# Reading a Helical Interface: Mutations in a Minibinder Against a PIN Domain Protein

Near the end of this target's chain, a helix presents an arginine: long, positively charged, and flanked by greasy side chains. A binder that settles here has to satisfy the charge and cover the grease at once. The target is a PIN domain-containing protein from Chloroflexota; PIN domains are best known as nucleases that cut RNA. The binder is a minibinder of 83 residues.

Target sequence: MLLKRPKAFLDTSVIIAALMSPSGGARLLFHLSHAGAIQIVVGKGGLQETEEVLRRKASGLMGLLAQLLDEANVEIGAAPTSGQQAEAQSLLDYPPDASILAQAIASRCEWFVTHDKEHFLSNPALDELSFQIGAPGDIIAWLRQKTE

Starting binder sequence: STKEKARELFRQLIEEFGLSPSLLKEADRLMKRYDVADALIVLRALVLKQAENFSEEEKESIRRQFRDFYRENLGDLFSSYRQ

In silico complex, binder last:
């Protein structure tokens, strides 16, 4: 039962996976957002990082990136406030990870979706946050359970 | 096969409720790349989007048909090996 559309923040690892694998779970998230089952949100910083990776290593995928973002109605999340940045920094010492987390907090997402096992998926410091953290398969499984 | 049964579900929904025939094309496209359980999450959302302004009785009929399909075809056989 989907009374509202859950907001899913995607980090760079998931955006890259969606571009590289047309049949993977990350790409399915973009199909789900297109269909209105979720709302994908990305941070401005994460999108800039994605573009830089593509420019160096896979410039031919820039068109696909633009197409996926448009077709899935992807939202660009709000910039974090100083308080949100401070909250993220209190949880994570490494500034790039803290910046991503602050963007997720500012987005007001229900899910933070990542493939980063070391810094996000297996990190007990993040257990007190109000959103769920998982890989694409985790939110897909969660959505399947909600269809009753 | 389960994919053929899913396709028949969409044919029936299209005919019964006047939904877009393009749903069959989208179903075929998704089921080429994903198993039926994952494809149906997307396709159910697309159907309910087209049914957004239908009566509550019609929406419930659609939800019931998907629920019955899941129970009869996916409950024991396909959903269990996804972690």
């Amino acid at each position: 039962m989907l009374l509202k559309r859950p907001k899913a923040f995607l980090d760079t690892s998931v955006i890259i996976a969606a571009l590289m694998s047309p049949s993977g779970g990350a790409r399915l998230l973009f199909h789900l957002s297109h269909a209105g089952a979720i709302q994908i949100v990305v941070g401005k910083g994460g999108l800039q990082e994605t573009e830089e990776v593509l420019r160096r290593k896979a410039s031919g995928l820039m068109g696909l990136l633009a197409q996926l973002l448009d077709e899935a109605n992807v939202e660009i999340g709000a910039a974090p406030t100083s308080g949100q940045q401070a909250e993220a920094q209190s949880l994570l010492d490494y500034p790039p990870d803290a910046s991503i987390l602050a963007q997720a907090i500012a987005s007001r997402c229900e899910w933070f979706v990542t493939h980063d096992k070391e810094h996000f998926l297996s990190n007990p410091a993040l257990d007190e946050l109000s959103f769920q953290i998982g890989a694409p398969g985790d939110i897909i499984a969660w959505l399947r359970q909600k269809t009753e | 096969s389960t994919k053929e049964k899913a396709r028949e579900l969409f044919r029936q929904l299209i005919e019964e409720f006047g939904l877009s025939p393009s749903l069959l094309k989208e179903a075929d496209r998704l089921m080429k790349r994903y198993d039926v359980a994952d494809a149906l999450i997307v396709l159910r959302a697309l159907v309910l989007k087209q049914a957004e302004n239908f009566s509550e009785e019609e929406k419930e009929s659609i939800r019931r048909q998907f629920r019955d399909f899941y129970r009869e075809n996916l409950g024991d056989l396909f959903s269990s090996y996804r972690q």

The arginine is the target's Arg144. In the starting model, the binder's Asp38 forms a salt bridge with it, while the binder's Ile41 lies against it and against the target's Leu32. Next to Ile41, Val42 covers Leu28, His31 and Leu32 on another target helix. Tyr34, in the loop before the binder's third helix, reaches the target's 22–24 loop.

Every structure and every outcome below is computed; nothing has been measured, and whether any of these designs really binds is unknown. Each mutant is compared with the parent, the best design so far. Try to guess each result from the mutation before reading on.

## 1. Ile41Lys

Change: Ile41Lys, in the binder's third helix. Predicted effect on the binder's hold on the target: much looser. The parent stays as it is. Ile41 covers the target's Leu32 and Arg144, and with lysine the model no longer finds a placement it can trust. A likely reason is charge: lysine brings a positive group to a spot that already holds Arg144.

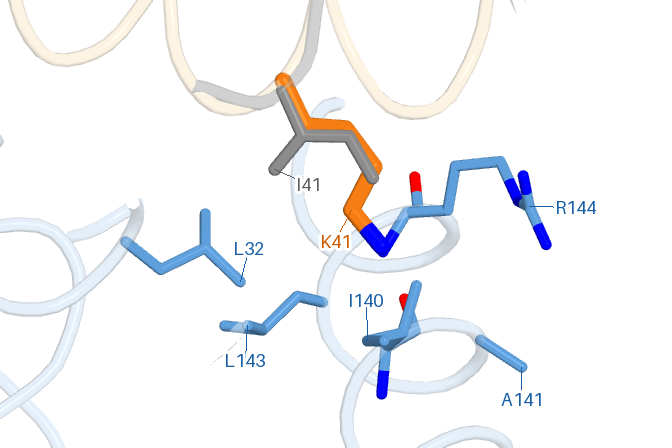
Close-up of Ile41Lys laid onto the earlier design's pose, with the old side chain gray, the new one orange, and the target's Leu32, Ile140, Ala141, Leu143 and Arg144 blue. Dashes in these pictures mark polar contacts in a single prediction; the description keeps to bonds found in a majority of the models.

## 2. Arg33Gln

The Arg33Gln mutant, changed in the binder's second helix, is predicted to bind the target about as tightly as the parent, which is kept. Arg33 sits near the target's Arg27, a like charge. Gln33 is neutral and only grazes the target's Pro22, Ser23 and His31. Perhaps the relief from repulsion is small, or is offset by how little the glutamine touches.

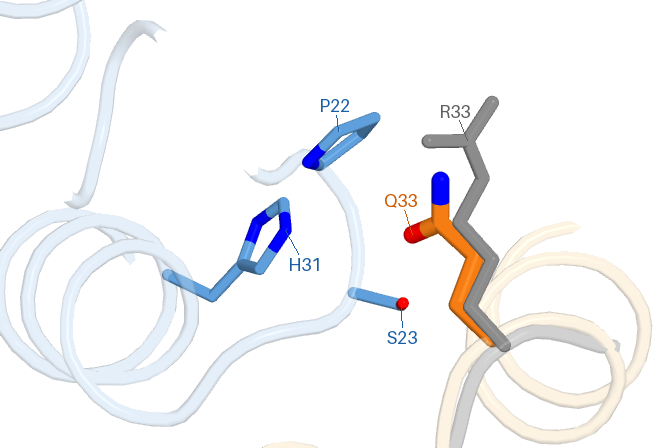
Close-up of Arg33Gln with the target's Pro22, Ser23 and His31.

## 3. Ile41Ala

With the parent as reference, the predicted affinity of the binder for the target following Ile41Ala decreases sharply. The parent is retained. This mutation adds no charge; it only trims the side chain that covers the target's Leu32 and Arg144. Again the modelled complex has no dependable arrangement. Size is the probable reason: alanine is too short to fill the space isoleucine leaves.

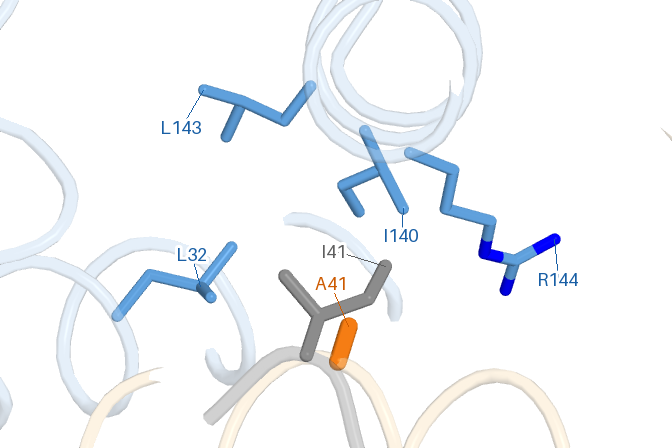
Close-up of Ile41Ala with the target's Leu32, Ile140, Leu143 and Arg144.

## 4. Arg33Val, Ala37His, Asp38Pro, Lys49Thr

Arg33Val, Ala37His, Asp38Pro and Lys49Thr together, binder against the target: a large predicted regression from the parent, which carries on unchanged. Arg33 is in the second helix and the other three are in the third. In the parent, Asp38 touches the target's Leu28 and pairs with Arg144, Ala37 brushes Arg144, and Lys49 grazes His34 and Ala35. No reliable pose survives. Losing the negative charge at 38 may contribute, but four mutations arrive together and none can be singled out.

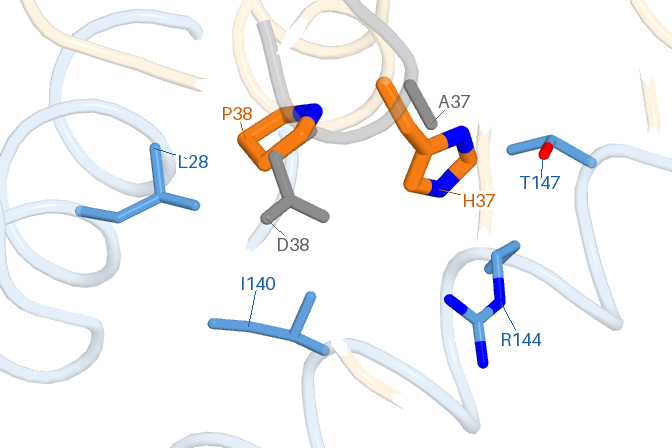
Close-up of Asp38Pro and Ala37His with the target's Leu28, Ile140, Arg144 and Thr147.

## 5. Val42Ile

Change: Val42Ile, in the middle of the third helix. Predicted effect on the binder's hold on the target: much looser, so the parent remains. Val42 nestles against the target's Leu28, His31 and Leu32. Isoleucine is just as greasy and only one carbon larger, yet the model loses its confident placement. The inference is that space here is tight.

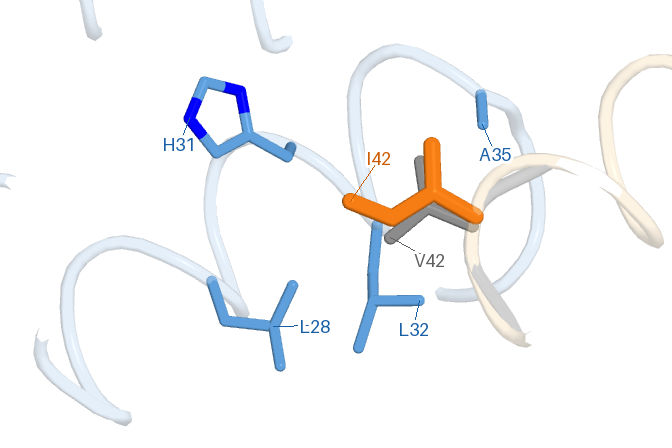
Close-up of Val42Ile with the target's Leu28, His31, Leu32 and Ala35.

## 6. Arg44Tyr

The Arg44Tyr mutant is predicted to bind the target about as tightly as the parent, and the parent is kept. Position 44, also in the third helix, lies against the target's Thr147 before and after the mutation. Elsewhere, the binder's Arg33 now rests on Ser23. A tyrosine is probably large enough to replace the arginine's cover over Thr147, which would explain why little changes.

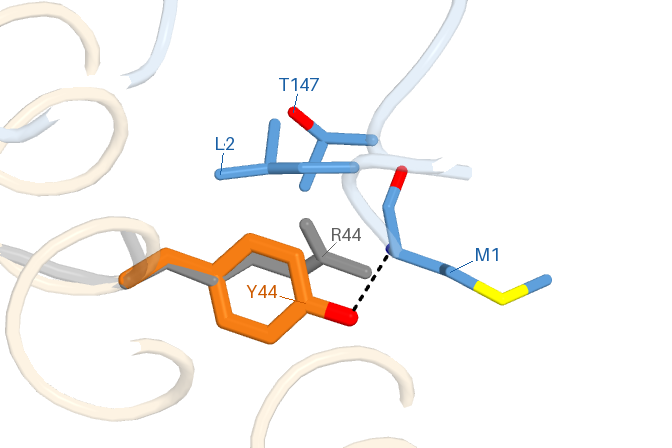
Close-up of Arg44Tyr with the target's Met1, Leu2 and Thr147.

## 7. Tyr34Asp, Ala37Leu, Ile41Leu

With the parent as reference, the predicted affinity of the binder for the target following Tyr34Asp, Ala37Leu and Ile41Leu decreases sharply. The parent stands. Tyr34 hydrogen-bonds to the backbone of the target's Pro22, Gly24 and Leu28 and lies on Ser23, Leu28 and His31; Ala37 grazes Arg144, and Ile41 covers Leu32 and Arg144. None of these contacts can be confirmed in the mutant. Aspartate is too small to replace tyrosine's broad ring, a plausible weakness, though the trio cannot be untangled.

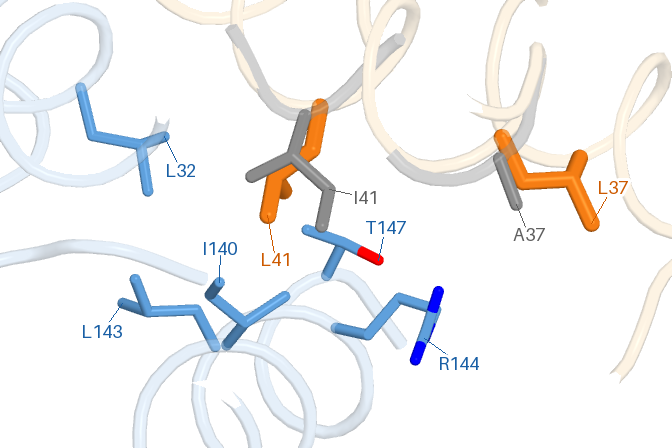
Close-up of Ile41Leu and Ala37Leu laid onto the earlier design's pose, with the target's Leu32, Ile140, Leu143, Arg144 and Thr147.

## 8. Val42His

Val42His, binder against the target: a large predicted regression from the parent, which is not replaced. This is the valine that lies against the target's Leu28, His31 and Leu32. Histidine is both bulkier and more polar, and the pose becomes untrustworthy. Either property could be at fault; size is the one it shares with the isoleucine tried earlier.

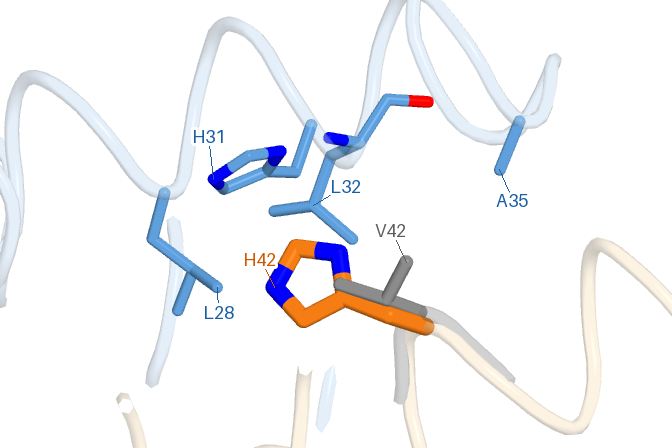
Close-up of Val42His laid onto the earlier design's pose, with the target's Leu28, His31, Leu32 and Ala35.

## 9. Ala37Val, Val42Ile, Arg44Lys

Change: Ala37Val, Val42Ile and Arg44Lys, all in the third helix. Predicted effect on the binder's hold on the target: much looser, and the parent is unchanged. In the parent, these positions meet Arg144, the Leu28–His31–Leu32 patch and Thr147 in turn. The mutant yields no firm pose. Val42Ile is already predicted to be harmful alone, so the added bulk at 42 may suffice; what the other two contribute stays unknown.

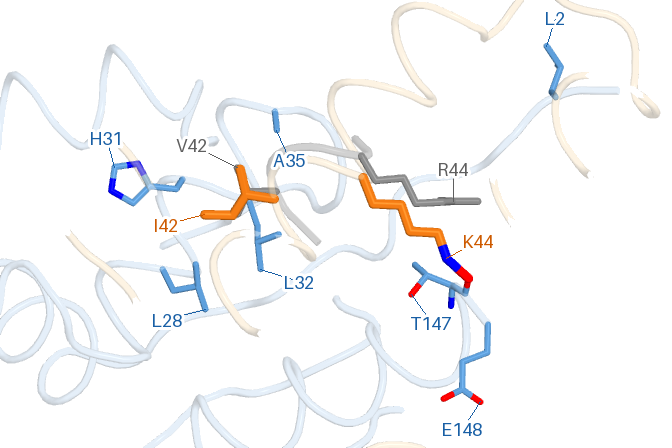
Close-up of Val42Ile and Arg44Lys with the target's Leu2, Leu28, His31, Leu32, Ala35, Thr147 and Glu148.

## 10. Tyr34Phe

The Tyr34Phe mutant is predicted to bind the target more tightly than the parent, by a clear margin, and becomes the new parent. The ring stays on the target's Ser23, Leu28 and His31, but the hydrogen bonds to the backbone of Pro22, Gly24 and Leu28 disappear with the hydroxyl. The contact list alone does not explain a gain. One possibility is that burying the polar hydroxyl costs more than its bonds return.

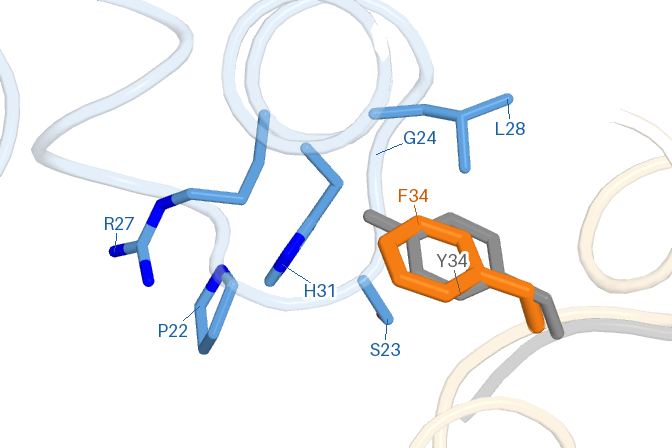
Close-up of Tyr34Phe with the target's Pro22, Ser23, Gly24, Arg27, Leu28 and His31.

## 11. Asp35Thr, Asp38Ala, Arg67Met, Phe78Leu

With the parent as reference, the predicted affinity of the binder for the target following Asp35Thr, Asp38Ala, Arg67Met and Phe78Leu decreases sharply. The parent, now carrying Phe34, is kept. Asp35 has no lasting contact; Asp38 pairs with the target's Arg144; Arg67, in the fourth helix, skims Thr147 and Glu148; Phe78, in the fifth, covers Arg144. The mutant has no credible pose. Alanine cannot supply Asp38's charge, a likely loss, but the blame cannot be divided among four mutations.

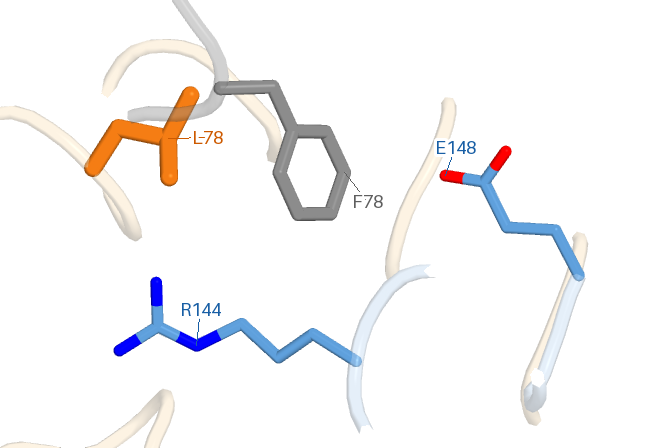
Close-up of Phe78Leu laid onto the earlier design's pose, with the target's Arg144 and Glu148.

## 12. Leu30His, Val42Met, Phe78Trp

Leu30His, Val42Met and Phe78Trp together, binder against the target: a large predicted regression from the parent, which stays in place. Leu30, in the second helix, lies on the target's His31; Val42 covers Leu28, His31 and Leu32; Phe78 covers Arg144. No arrangement of the mutant is convincing. Methionine is longer than valine, which fits the idea of a tight fit at 42, but this mutant does not test that separately.

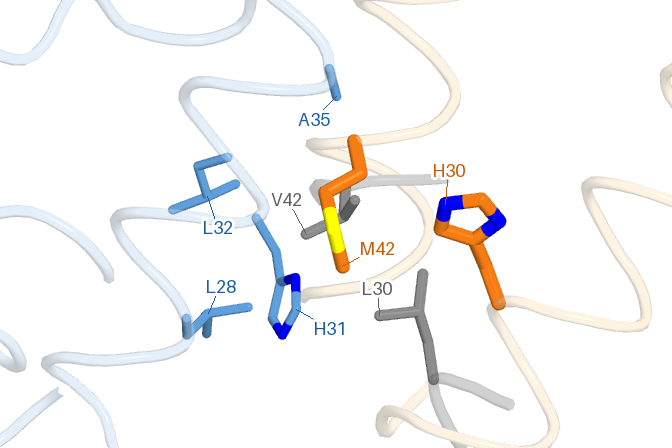
Close-up of Val42Met and Leu30His with the target's Leu28, His31, Leu32 and Ala35.

## 13. Asp38Trp, Ile41Asn, Gln83Asn

Change: Asp38Trp, Ile41Asn and Gln83Asn. Predicted effect on the binder's hold on the target: much looser, so the parent continues. The first two sit side by side on the target's Arg144, one by charge and one by greasy contact; Gln83, at the chain's end, has no stable contact. The pose cannot be trusted. Tryptophan lacks aspartate's charge and asparagine is polar where isoleucine is greasy, so either may hurt.

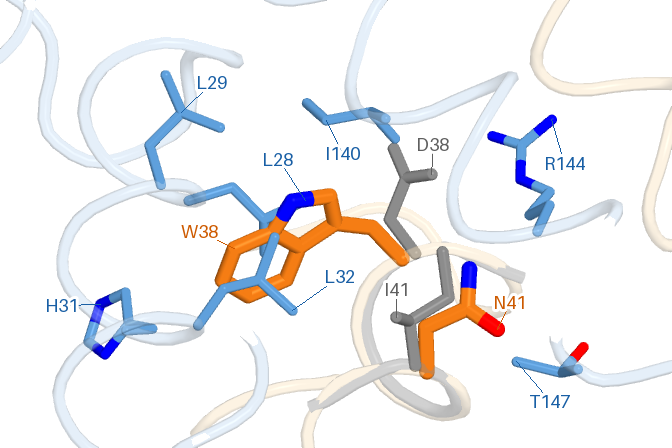
Close-up of Asp38Trp and Ile41Asn laid onto the earlier design's pose, with the target's Leu28, Leu29, His31, Leu32, Ile140, Arg144 and Thr147.

## 14. Phe78Trp

The Phe78Trp mutant, changed in the fifth helix, is predicted to bind the target more tightly than the parent, by a clear margin. It becomes the parent. Phe78 rests on the target's Arg144, whereas Trp78 is modelled against Glu148, in the loop that follows. The larger aromatic surface may be what helps.

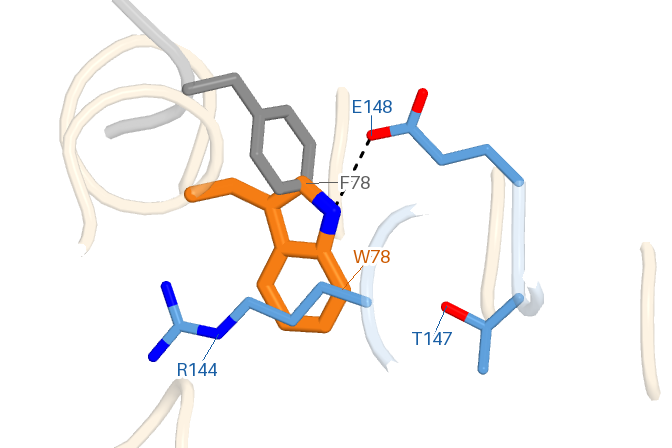
Close-up of Phe78Trp with the target's Arg144, Thr147 and Glu148.

## 15. Val42Gln, Arg82Ser, Gln83Ser

With the parent as reference, the predicted affinity of the binder for the target following Val42Gln, Arg82Ser and Gln83Ser decreases sharply. The parent is retained. Positions 82 and 83, in the tail, make no steady contact, while Val42 covers the target's Leu28, His31 and Leu32. The mutant's placement is unreliable. Glutamine is larger and more polar than valine, making it the likelier culprit, though not a proven one.

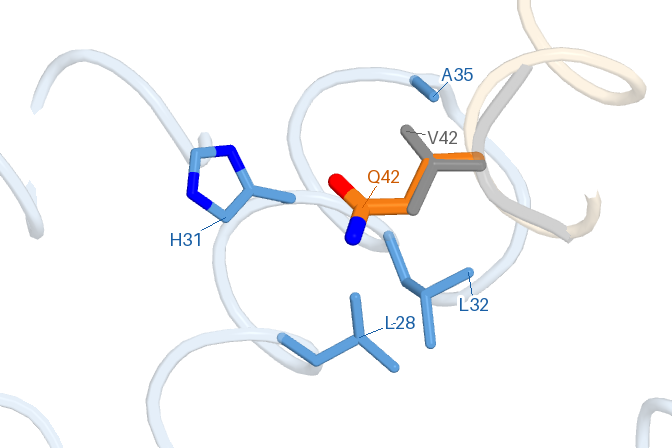
Close-up of Val42Gln laid onto the earlier design's pose, with the target's Leu28, His31, Leu32 and Ala35.

## 16. Arg33Glu, Ile41Leu, Lys49Arg

Arg33Glu, Ile41Leu and Lys49Arg together, binder against the target: a clear predicted improvement on the parent, and all three are carried forward. Arg33 touches the target's Pro22 and Ser23 near the like-charged Arg27; Glu33 touches the same pair only lightly. Leu41 keeps Leu32 and Arg144 and adds Leu143. Arg49, like Lys49, hydrogen-bonds to the backbone of His34. Swapping a repelling charge for an opposite one near Arg27 may help, but the three mutations share the credit.

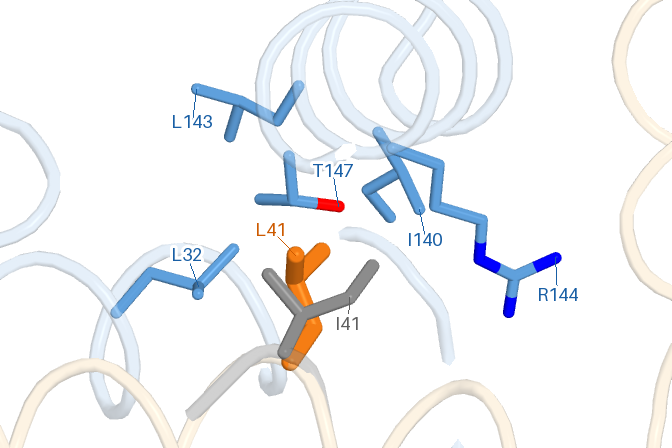
Close-up of Ile41Leu with the target's Leu32, Ile140, Leu143, Arg144 and Thr147.

## 17. Ala37Met, Asp38Glu, Tyr81Trp, Arg82Phe

Change: Ala37Met, Asp38Glu, Tyr81Trp and Arg82Phe. Predicted effect on the binder's hold on the target: much looser, and the parent stays. Glu38 still touches the target's Leu28 but loses the salt bridge with Arg144. Met37 finds no steady partner, Trp81 stays on Arg144 as Tyr81 did, and Phe82 moves from grazing Gln145 to covering Arg144. Arg49 gains Ala35, while Ala45 loses it and Trp78 leaves Arg144. Glutamate keeps the charge but is longer, which may upset the pairing; the contacts do not fully account for so large a drop.

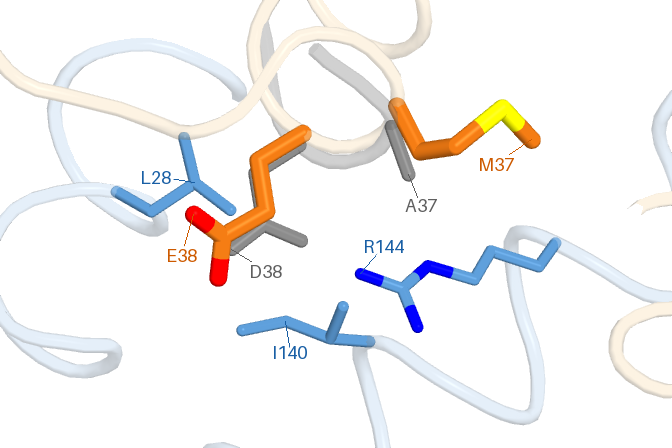
Close-up of Asp38Glu and Ala37Met with the target's Leu28, Ile140 and Arg144.

## 18. Tyr70Phe, Leu77Arg, Ser79Tyr, Arg82Lys

The mutant with Tyr70Phe, Leu77Arg, Ser79Tyr and Arg82Lys is predicted to bind the target more tightly than the parent, by a clear margin, and replaces it. Phe70, in the fourth helix, now lies firmly on the target's Thr147. Tyr79 rests on Glu148, and its backbone hydrogen-bonds to Gln145. Lys82 forms a salt bridge with Asp138, an attraction of opposite charges that plausibly helps. Arg77 touches nothing steadily. Elsewhere, Arg49 gains Ala35 and Trp78 hydrogen-bonds to Thr147. Credit belongs to the set.

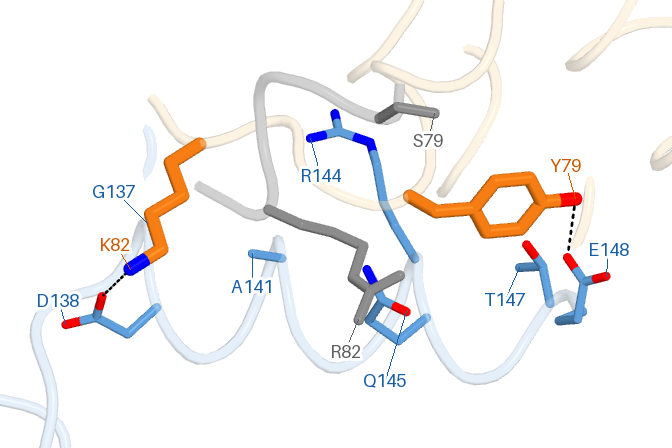
Close-up of Ser79Tyr and Arg82Lys with the target's Gly137, Asp138, Ala141, Arg144, Gln145, Thr147 and Glu148.

## The best design

This last mutant is the overall best, predicted to bind far more tightly than the starting design, with a confidently modelled interface.

Final binder sequence: STKEKARELFRQLIEEFGLSPSLLKEADRLMKEFDVADALLVLRALVLRQAENFSEEEKESIRRQFRDFFRENLGDRWYSYKQ

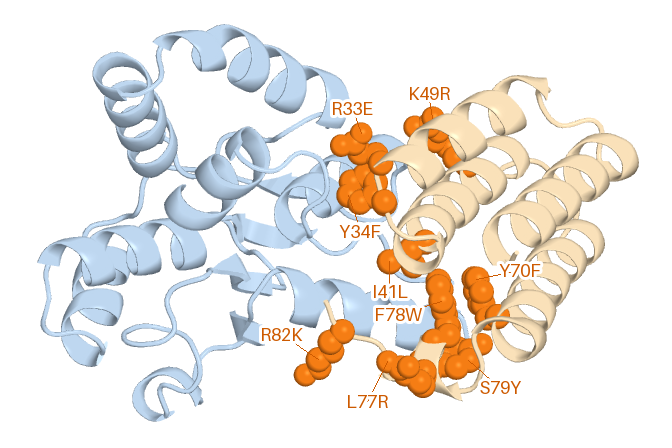
The whole final complex, with the target pale blue, the binder pale orange, and the side chains that differ from the start shown as orange spheres.

## What this target wants from a binder

The third helix carries the core. At 42 the predictions favor valine: isoleucine and histidine each fail alone, and methionine and glutamine fail in company. All four are larger, so avoid added bulk against Leu28, His31 and Leu32. At 41 they favor a full-sized, greasy side chain over Leu32 and Arg144. Isoleucine serves, and leucine does in the final design, although it also appears in one failed combination. Avoid lysine and alanine there, and probably asparagine.

At 38, keep aspartate for Arg144. Proline, alanine, tryptophan and glutamate all sit in failed mutants, but never alone, so this advice is cautious. The same caution applies to keeping alanine at 37.

Around the core, the predictions favor phenylalanine at 34, on Ser23, Leu28 and His31, and tryptophan at 78, near Arg144 and Thr147. Position 44 is more forgiving, accepting arginine or tyrosine over Thr147. Near Arg27, position 33 tolerates glutamine and accepts glutamate within a successful set. Arginine at 49, phenylalanine at 70, tyrosine at 79 and lysine at 82 also come from successful sets, so their separate worth is untested. The broad pattern is a compact greasy center, aromatic side chains around it, and charges placed opposite the target's own.